Mutating a minibinder against lysozyme

Target, lysozyme: MALDTTQTGAIAPAFALLPAKMAGKRATVMLLAIGLQESRLQFRRQIGGPARGLWQFEQAGGVRGVLTHPASRPHALEVCAARDVEPTAPAVYEALERDDVLAAAFARLLLWTDPKPLPALGQVQDAWDLYARVWRPGKPHPQTWEAIYAQALAAVQ

Starting binder: ERLERRRREYRALNEILQEVLDESILSPDSPDEIIEKARRRGEEAVARGIVSARMLERFAAAQRER

Computed backbone of the complex, before any changes:
């Protein structure tokens, strides 16, 4: 299942590039749930559209946001250096569909730009509200979230 | 106008893909199975003139590449 391979192949390595306070089960659940909602953790390129990587970033949206927000920018620069990617929106955007570690790190940093703490494990509605507020999906699809969140939660417990 | 038609076709195809993805939550399919289900559902859109058959096949092939 893509949940296990994403945790070990993308999320854990991404957390190793970030301060320890950004890691942990609450962050992992959020990244797994958002990734499942956005791409089923399987599709890295929106054909005919702008979204890229497992967390479906857009260049002028989340990528630029992570690179410019004062809370995330210093960490984004360190991540880009660690992944050998120029710390510019175009370069990061181009790399996201080929580098799941970079993508997971940027997904965590996008959550870091939100002022509220991460929801506790099991707070499914708070998790949805954070996702919707931060990713701003054009078609939110809340009807899938409960099942998706349950899968993500089970994977970290 | 041609660009607008192409944008509408991609939007329709991505909506079909999303419907198939939503259905796969309880019964997970492989990426290839998801793409094939979307292609078959897209044949109805081709029959109604919403997307061209060439665009449907191009979309499915591009999904298989990455």
């Amino acid at each position: 299942m893509a949940l296990d391979t994403t945790q070990t192949g993308a999320i854990a390595p991404a957390f190793a590039l970030l301060p320890a306070k950004m890691a942990g089960k609450r962050a992992t659940v959020m990244l797994l749930a958002i990734g499942l909602q956005e791409s089923r953790l399987q599709f890295r390129r929106q054909i005919g559209g702008p979204a890229r990587g497992l967390w479906q970033f857009e260049q002028a949206g989340g990528v630029r946001g992570v690179l410019t927000h004062p809370a995330s920018r210093p960490h984004a620069l360190e991540v880009c250096a660690a992944r050998d990617v120029e710390p510019t929106a175009p370069a990061v955007y181009e790399a996201l569909e080929r580098d799941d570690v970079l993508a997971a790190a940027f997904a965590r940093l996008l959550l870091w730009t939100d002022p509220k703490p991460l929801p506790a494990l099991g707070q499914v509605q708070d998790a949805w509200d954070l996702y919707a507020r931060v990713w701003r999906p054009g078609k939110p699809h809340p009807q899938t979230w409960e099942a998706i969140y349950a899968q993500a939660l089970a994977a970290v417990q | 106008e041609r660009l607008e038609r192409r944008r509408r076709e991609y939007r329709a195809l991505n909506e079909i893909l999303q419907e198939v993805l939503d259905e796969s939550i309880l019964s997970p399919d492989s990426p290839d199975e998801i793409i094939e289900k979307a292609r078959r559902r897209g044949e109805e859109a081709v029959a109604r003139g919403i997307v061209s058959a060439r665009m449907l096949e191009r979309f499915a092939a591009a999904q298989r590449e990455r």

All structures and binding outcomes here were predicted by a computer model, and none was measured.

1. Q63V changed a glutamine in binder helix 3 that rested against target I47. Predicted binding was reduced, and the starting design remained the reference. The model could not place the mutant reliably, so its contacts offered no explanation.

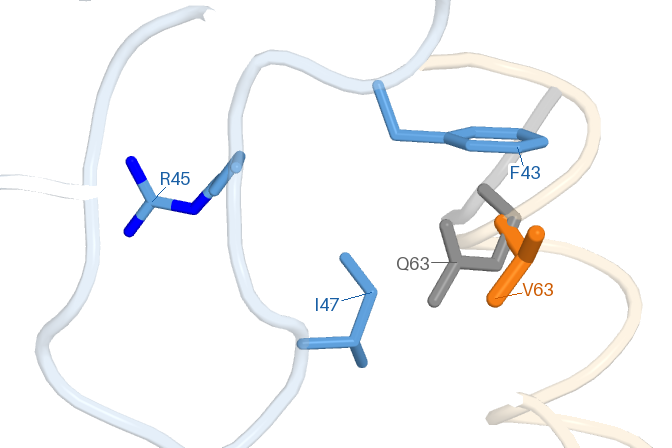
Q63V near target F43, R45 and I47, with the old side chain in gray, the new one in orange and target residues in blue. Each close-up shows one of several predicted models, with close polar atoms joined by dashes; the text counts only contacts that most of the models share.

2. D22G, P31T and I35L were made together. Binder D22 had hydrogen-bonded to target H141 and touched T144, while P31 lay against target Q42 and F43, and I35 against F43. The calculation disfavored the mutant. No dependable pose emerged, and although glycine cannot keep a side-chain hydrogen bond, no single mutation could be blamed.

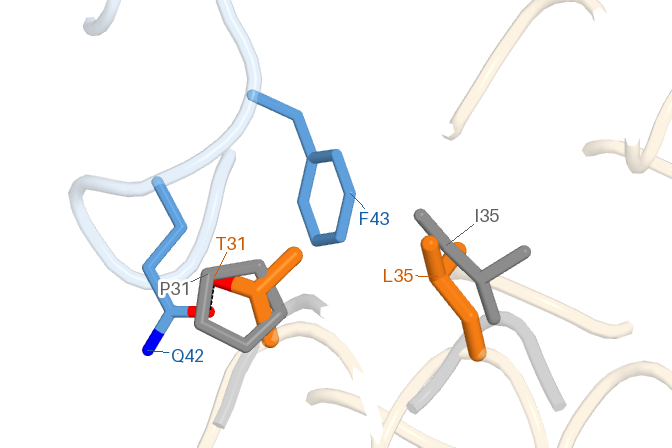
P31T and I35L beside target Q42 and F43.

3. Q18H, D22H and P31M replaced both binder residues that met target H141, along with the proline against target Q42 and F43. By the model, this mutant was less likely to bind. Its placement was uncertain, and the three effects could not be separated.

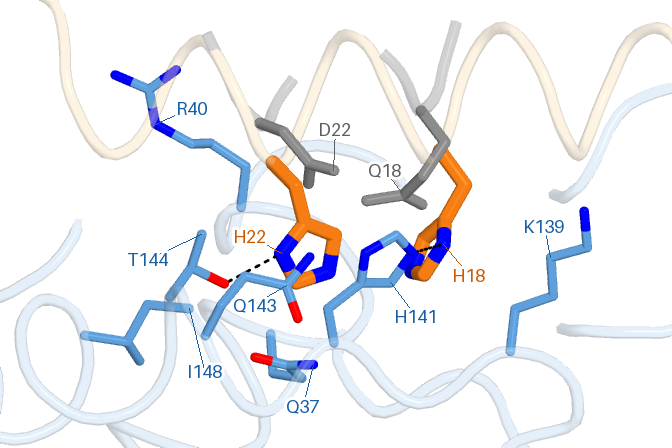
D22H and Q18H among target residues including R40, H141 and T144.

4. Q63E put a negative charge on the binder glutamine next to target I47. It was predicted to be harmful. There was no trustworthy pose to inspect, but a carboxylate may be costly to shield from water beside a hydrophobic side chain.

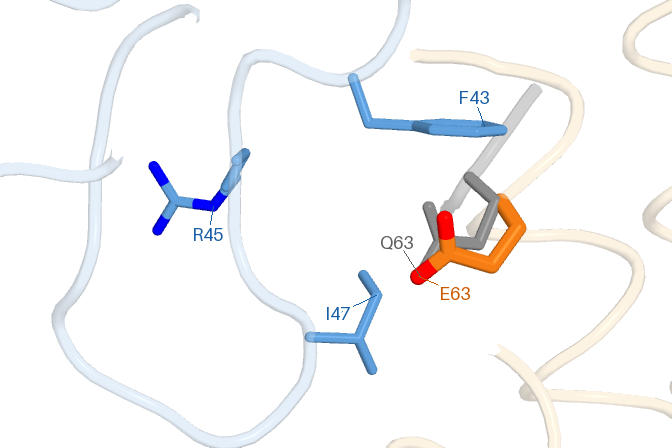
Q63E with target F43, R45 and I47.

5. F59R exchanged the helix 3 ring that packed against target I47 for an arginine. The modelled interface deteriorated. The binder found no well-defined position, plausibly because a charged group is a poor substitute for a nonpolar ring against isoleucine.

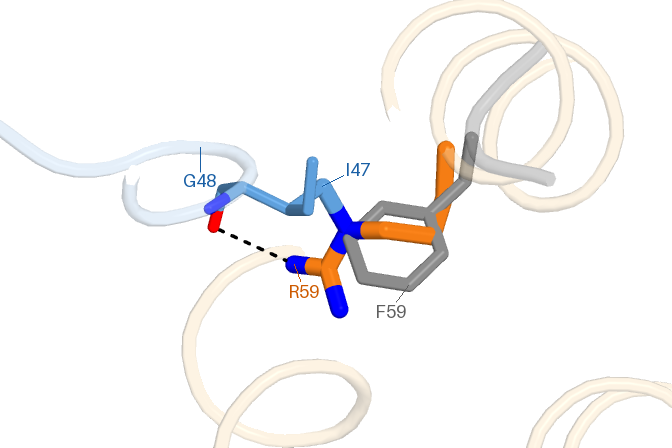
F59R next to target I47 and G48.

6. Y10N, L21D and F59K were combined. Binder Y10 had covered target I47 and G48, and F59 had also touched I47. Binder L21 had leaned on target R40 and F43, with its backbone hydrogen-bonded to R40. Predicted binding was reduced. The pose was unresolved, but trading hydrophobic surface for polar and charged groups was a likely collective cause.

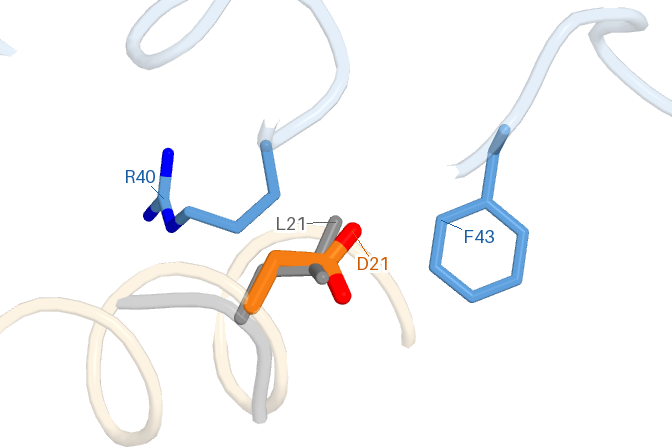
L21D, overlaid on the reference pose, with target R40 and F43.

7. Q18G removed the helix 1 side chain that touched target H141. The calculation disfavored it, leaving the starting design as the reference. No reliable complex was obtained; lost packing or glycine's tendency to loosen a helix could have been responsible.

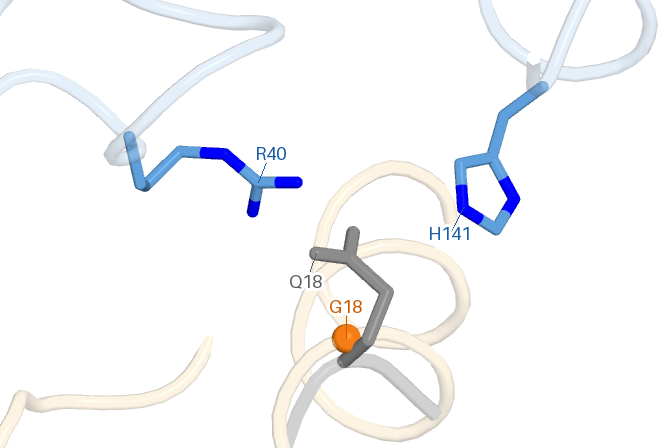
Q18G near target R40 and H141.

8. Q18R put a longer, positively charged side chain at the same position beside target H141. Predicted binding was improved, and the mutant became the reference. Binder R18 kept the H141 contact and hydrogen-bonded to the backbone of target Q37 and E38, although the backbone of binder L21 lost its bond to target R40. Arginine's reach and its ability to donate hydrogen bonds to backbone carbonyls probably accounted for the gain.

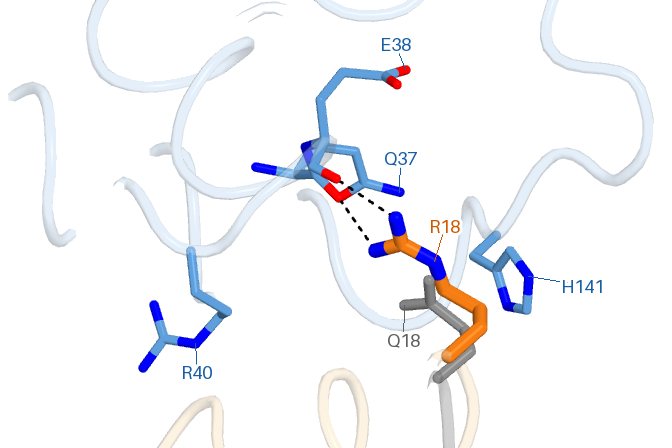
Q18R with target Q37, E38, R40 and H141.

9. Y10M, I35Y and A62Y altered one residue in each binder helix. Y10 had touched target I47 and G48, I35 target F43, and A62 target I47. The mutant was far less likely to bind, by the model. It could not be positioned with confidence, so crowding by the new tyrosines and loss of the Y10 ring remained guesses.

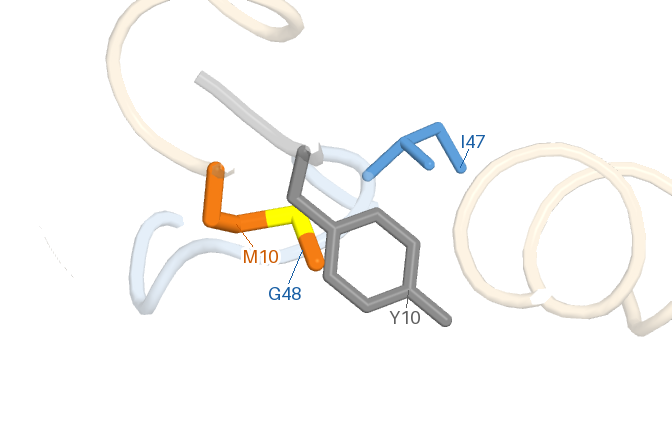
Y10M beside target I47 and G48.

10. L17F changed a helix 1 leucine that had no consistent contact with the target. The modelled interface improved greatly, and L17F joined Q18R in the reference. The new ring packed against target F43. It probably bridged a gap that leucine could not, adding aromatic contact to a residue already flanked by nonpolar binder side chains.

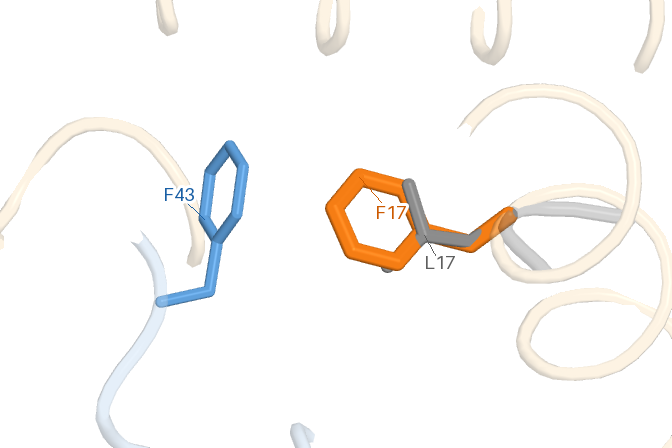
L17F and target F43.

11. R66K replaced the binder's last residue, whose positive charge lay close to that of target R44. Predicted binding was essentially unchanged, and the reference kept R66. The lysine made no lasting contact, which suggested that any repulsion from target R44 had mattered little.

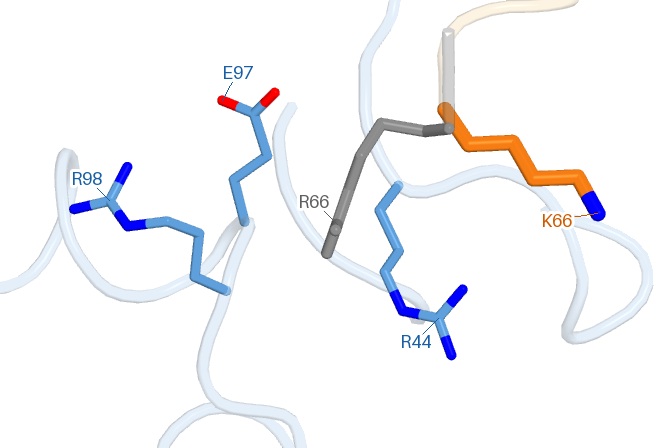
R66K with target R44, E97 and R98.

12. I25V shortened a helix 1 residue that touched target R40, A147 and I148 and hydrogen-bonded through its backbone to target Q151. It was predicted to be harmless, with no clear gain, and was not kept. Valine lay against target T144 and I148 and retained the Q151 bond, so either branched side chain seemed to suit this patch.

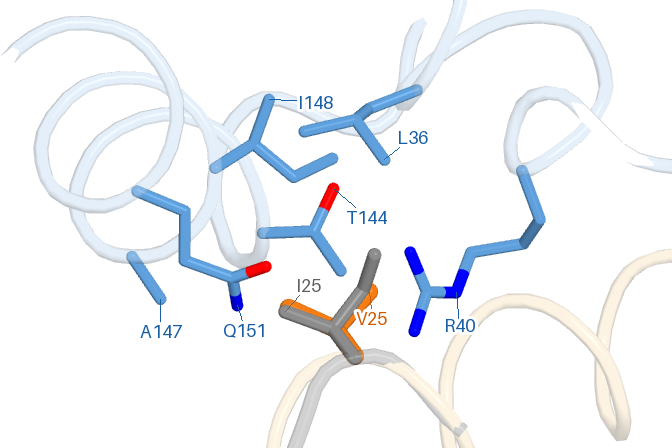
I25V among target residues including T144, A147, I148 and Q151.

13. S24Y put a large ring in place of a helix 1 serine that hydrogen-bonded to target R40 through both side chain and backbone. The calculation disfavored it. Tyrosine held no stable contact, and target R40 instead bonded to the backbone of binder L21, formed a salt bridge with binder D22 and sat near the like charge of binder R18. The new arrangement apparently did not make up for the serine's bonds.

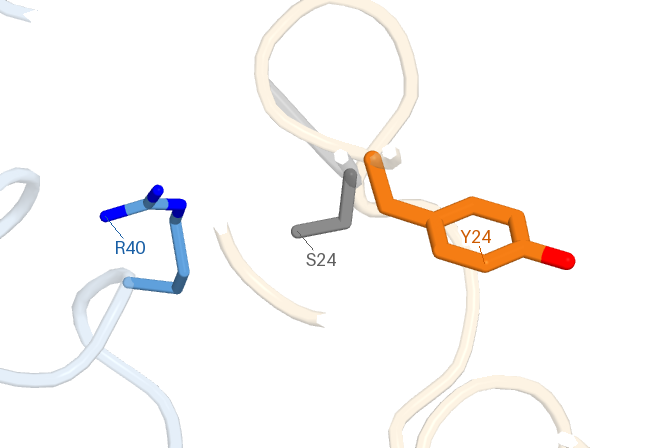
S24Y and target R40.

14. L21M, I25V and I34M were made together. Binder L21 had touched target R40 and F43, I25 had met target R40, A147, I148 and Q151, and I34 in helix 2 had touched target F43. The mutant was more likely to bind, by the model, and became the reference. M21 added a contact with target S39 and M34 one with target R40, while V25 exchanged target R40 for T144. Since I25V alone had been neutral, the flexible methionines may have supplied the gain by fitting around R40 and F43, but neither was tested alone.

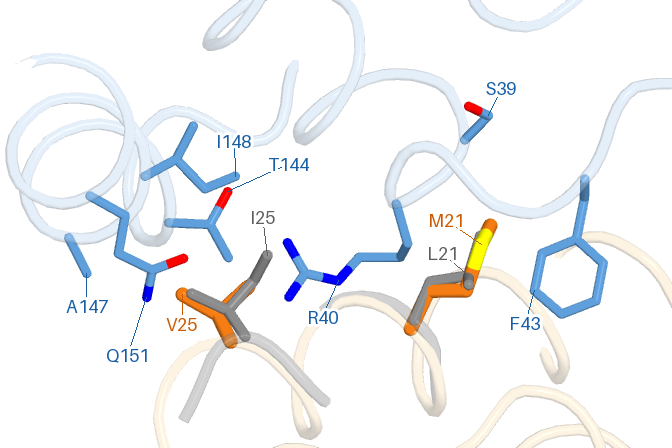
I25V and L21M with target residues including S39, R40, F43, T144 and I148.

15. Y10F removed the hydroxyl from the binder ring lying over target I47 and G48. Predicted binding stayed about the same, and Y10 was retained. Phenylalanine made the same contacts, implying that the ring mattered more than the hydroxyl.

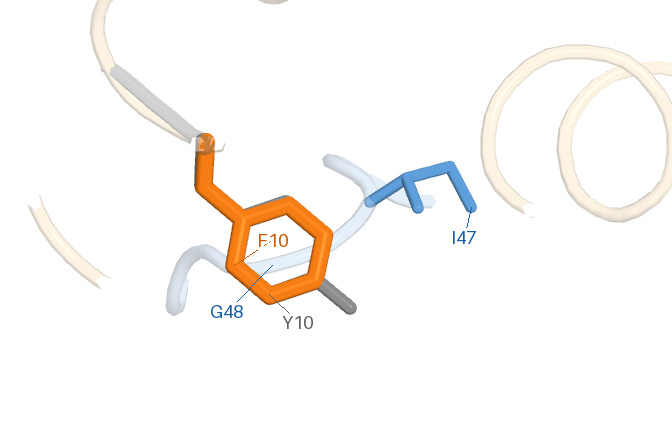
Y10F beside target I47 and G48.

16. E9H, A62R and Q63L changed a helix 1 glutamate without a regular target partner and two helix 3 residues that bordered target I47. The calculation was indifferent, and the reference stood. Binder H9 remained unengaged, while R62 and L63 both touched target I47, with R62 also near the positive charge of target R45. The preserved packing may explain the tolerance, though the contacts did not show why leucine passed at position 63 when valine, in an earlier background, had not.

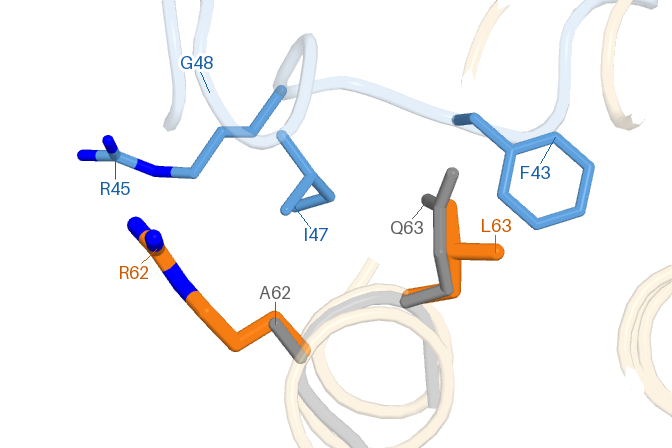
Q63L and A62R with target F43, R45, I47 and G48.

17. A62R alone enlarged the binder alanine adjoining target I47. The modelled interface neither improved nor deteriorated appreciably, and alanine stayed. Arginine again touched target I47 and approached R45, so its aliphatic stem may have provided enough packing to offset any repulsion.

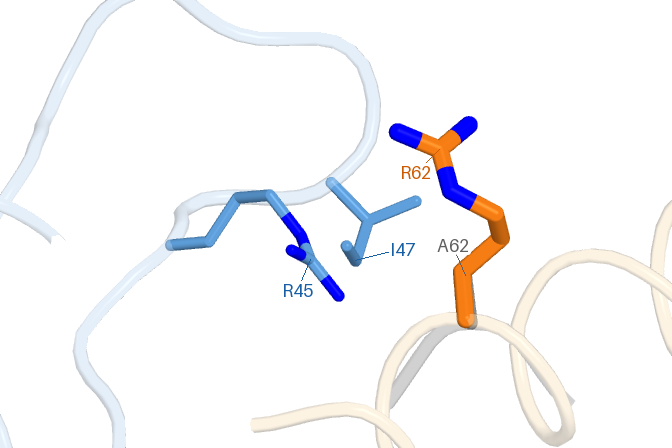
A62R near target R45 and I47.

18. R18L, D22F and M34L were combined. Binder R18 had bonded to the backbone of target Q37 and E38 and touched H141, D22 had bonded to target H141 and touched T144, and M34 had lain against target R40 and F43. The set was predicted to be very harmful. L18 lost steady contact, F22 touched target Q37, H141 and T144 without hydrogen bonding, and L34 kept only target F43. Binder E15 and L26 gained packing on target K139 and A147, respectively, while binder V25 left A147. Losing the hydrogen bonds was the likeliest cause, though each mutation's share was unknown.

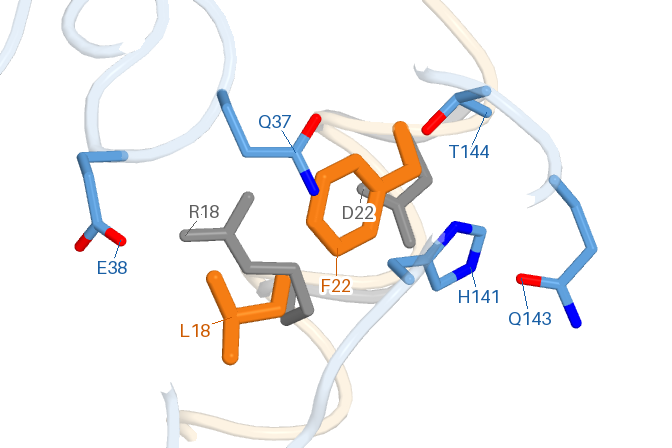
D22F and R18L with target Q37, E38, H141, Q143 and T144.

19. P28G replaced a binder loop proline that had no persistent contact with the target. Predicted binding was sharply reduced, and proline was kept. Glycine did not engage the target either, but binder V25 lost its packing on target T144 and A147 and its bond to Q151, and gained contact with target R40. The rigid proline may have been holding the end of helix 1 in place.

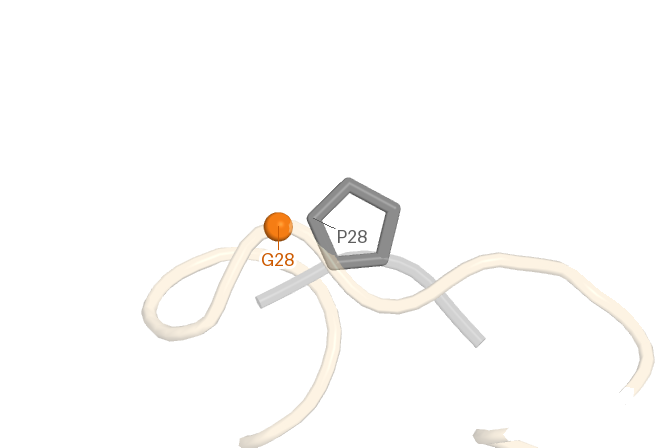
P28G in the binder loop, with no target residue near enough to be drawn.

The best design carried L17F, Q18R, L21M, I25V and I34M. By the model it was far more likely to bind than the starting design, and its interface was predicted with confidence.

Final binder: ERLERRRREYRALNEIFREVMDESVLSPDSPDEMIEKARRRGEEAVARGIVSARMLERFAAAQRER

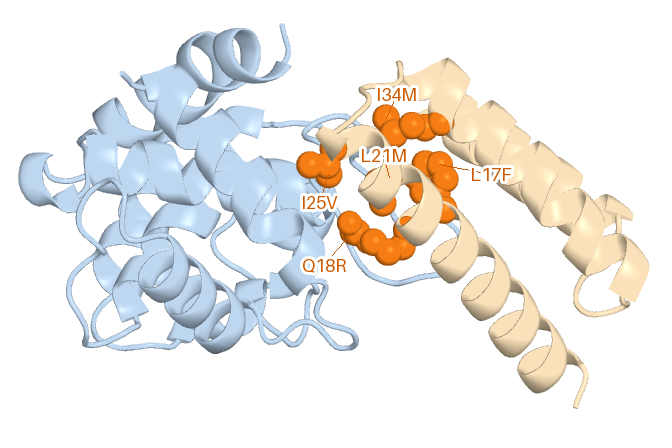
The final complex, with the target in pale blue, the binder in pale orange and side chains that differ from the start as orange spheres.

The predictions favored nonpolar cover for target F43 and I47. Around F43, an aromatic ring at binder position 17 gave the largest gain, and methionines at 21 and 34 were favored as part of a group, alongside the existing P31 and I35. Around target I47, the favored binder kept rings at 10 (tyrosine or phenylalanine) and 59, with N14 bonding to the target backbone. Position 62 accepted alanine or arginine, and position 25, against target I148, accepted isoleucine or valine.

Among polar contacts, the calculation preferred arginine at binder position 18, reaching the backbone of target Q37 and E38. The best design also kept binder D22 bonded to target H141, S24 to target R40 and E15 paired with target K139. The predictions argued against arginine at 59, valine or glutamate at 63, a bulky ring at 24 and glycine at 18 or in place of the loop proline at 28. They also disfavored combinations that made the hydrophobic contacts polar or the hydrogen-bonding positions hydrophobic.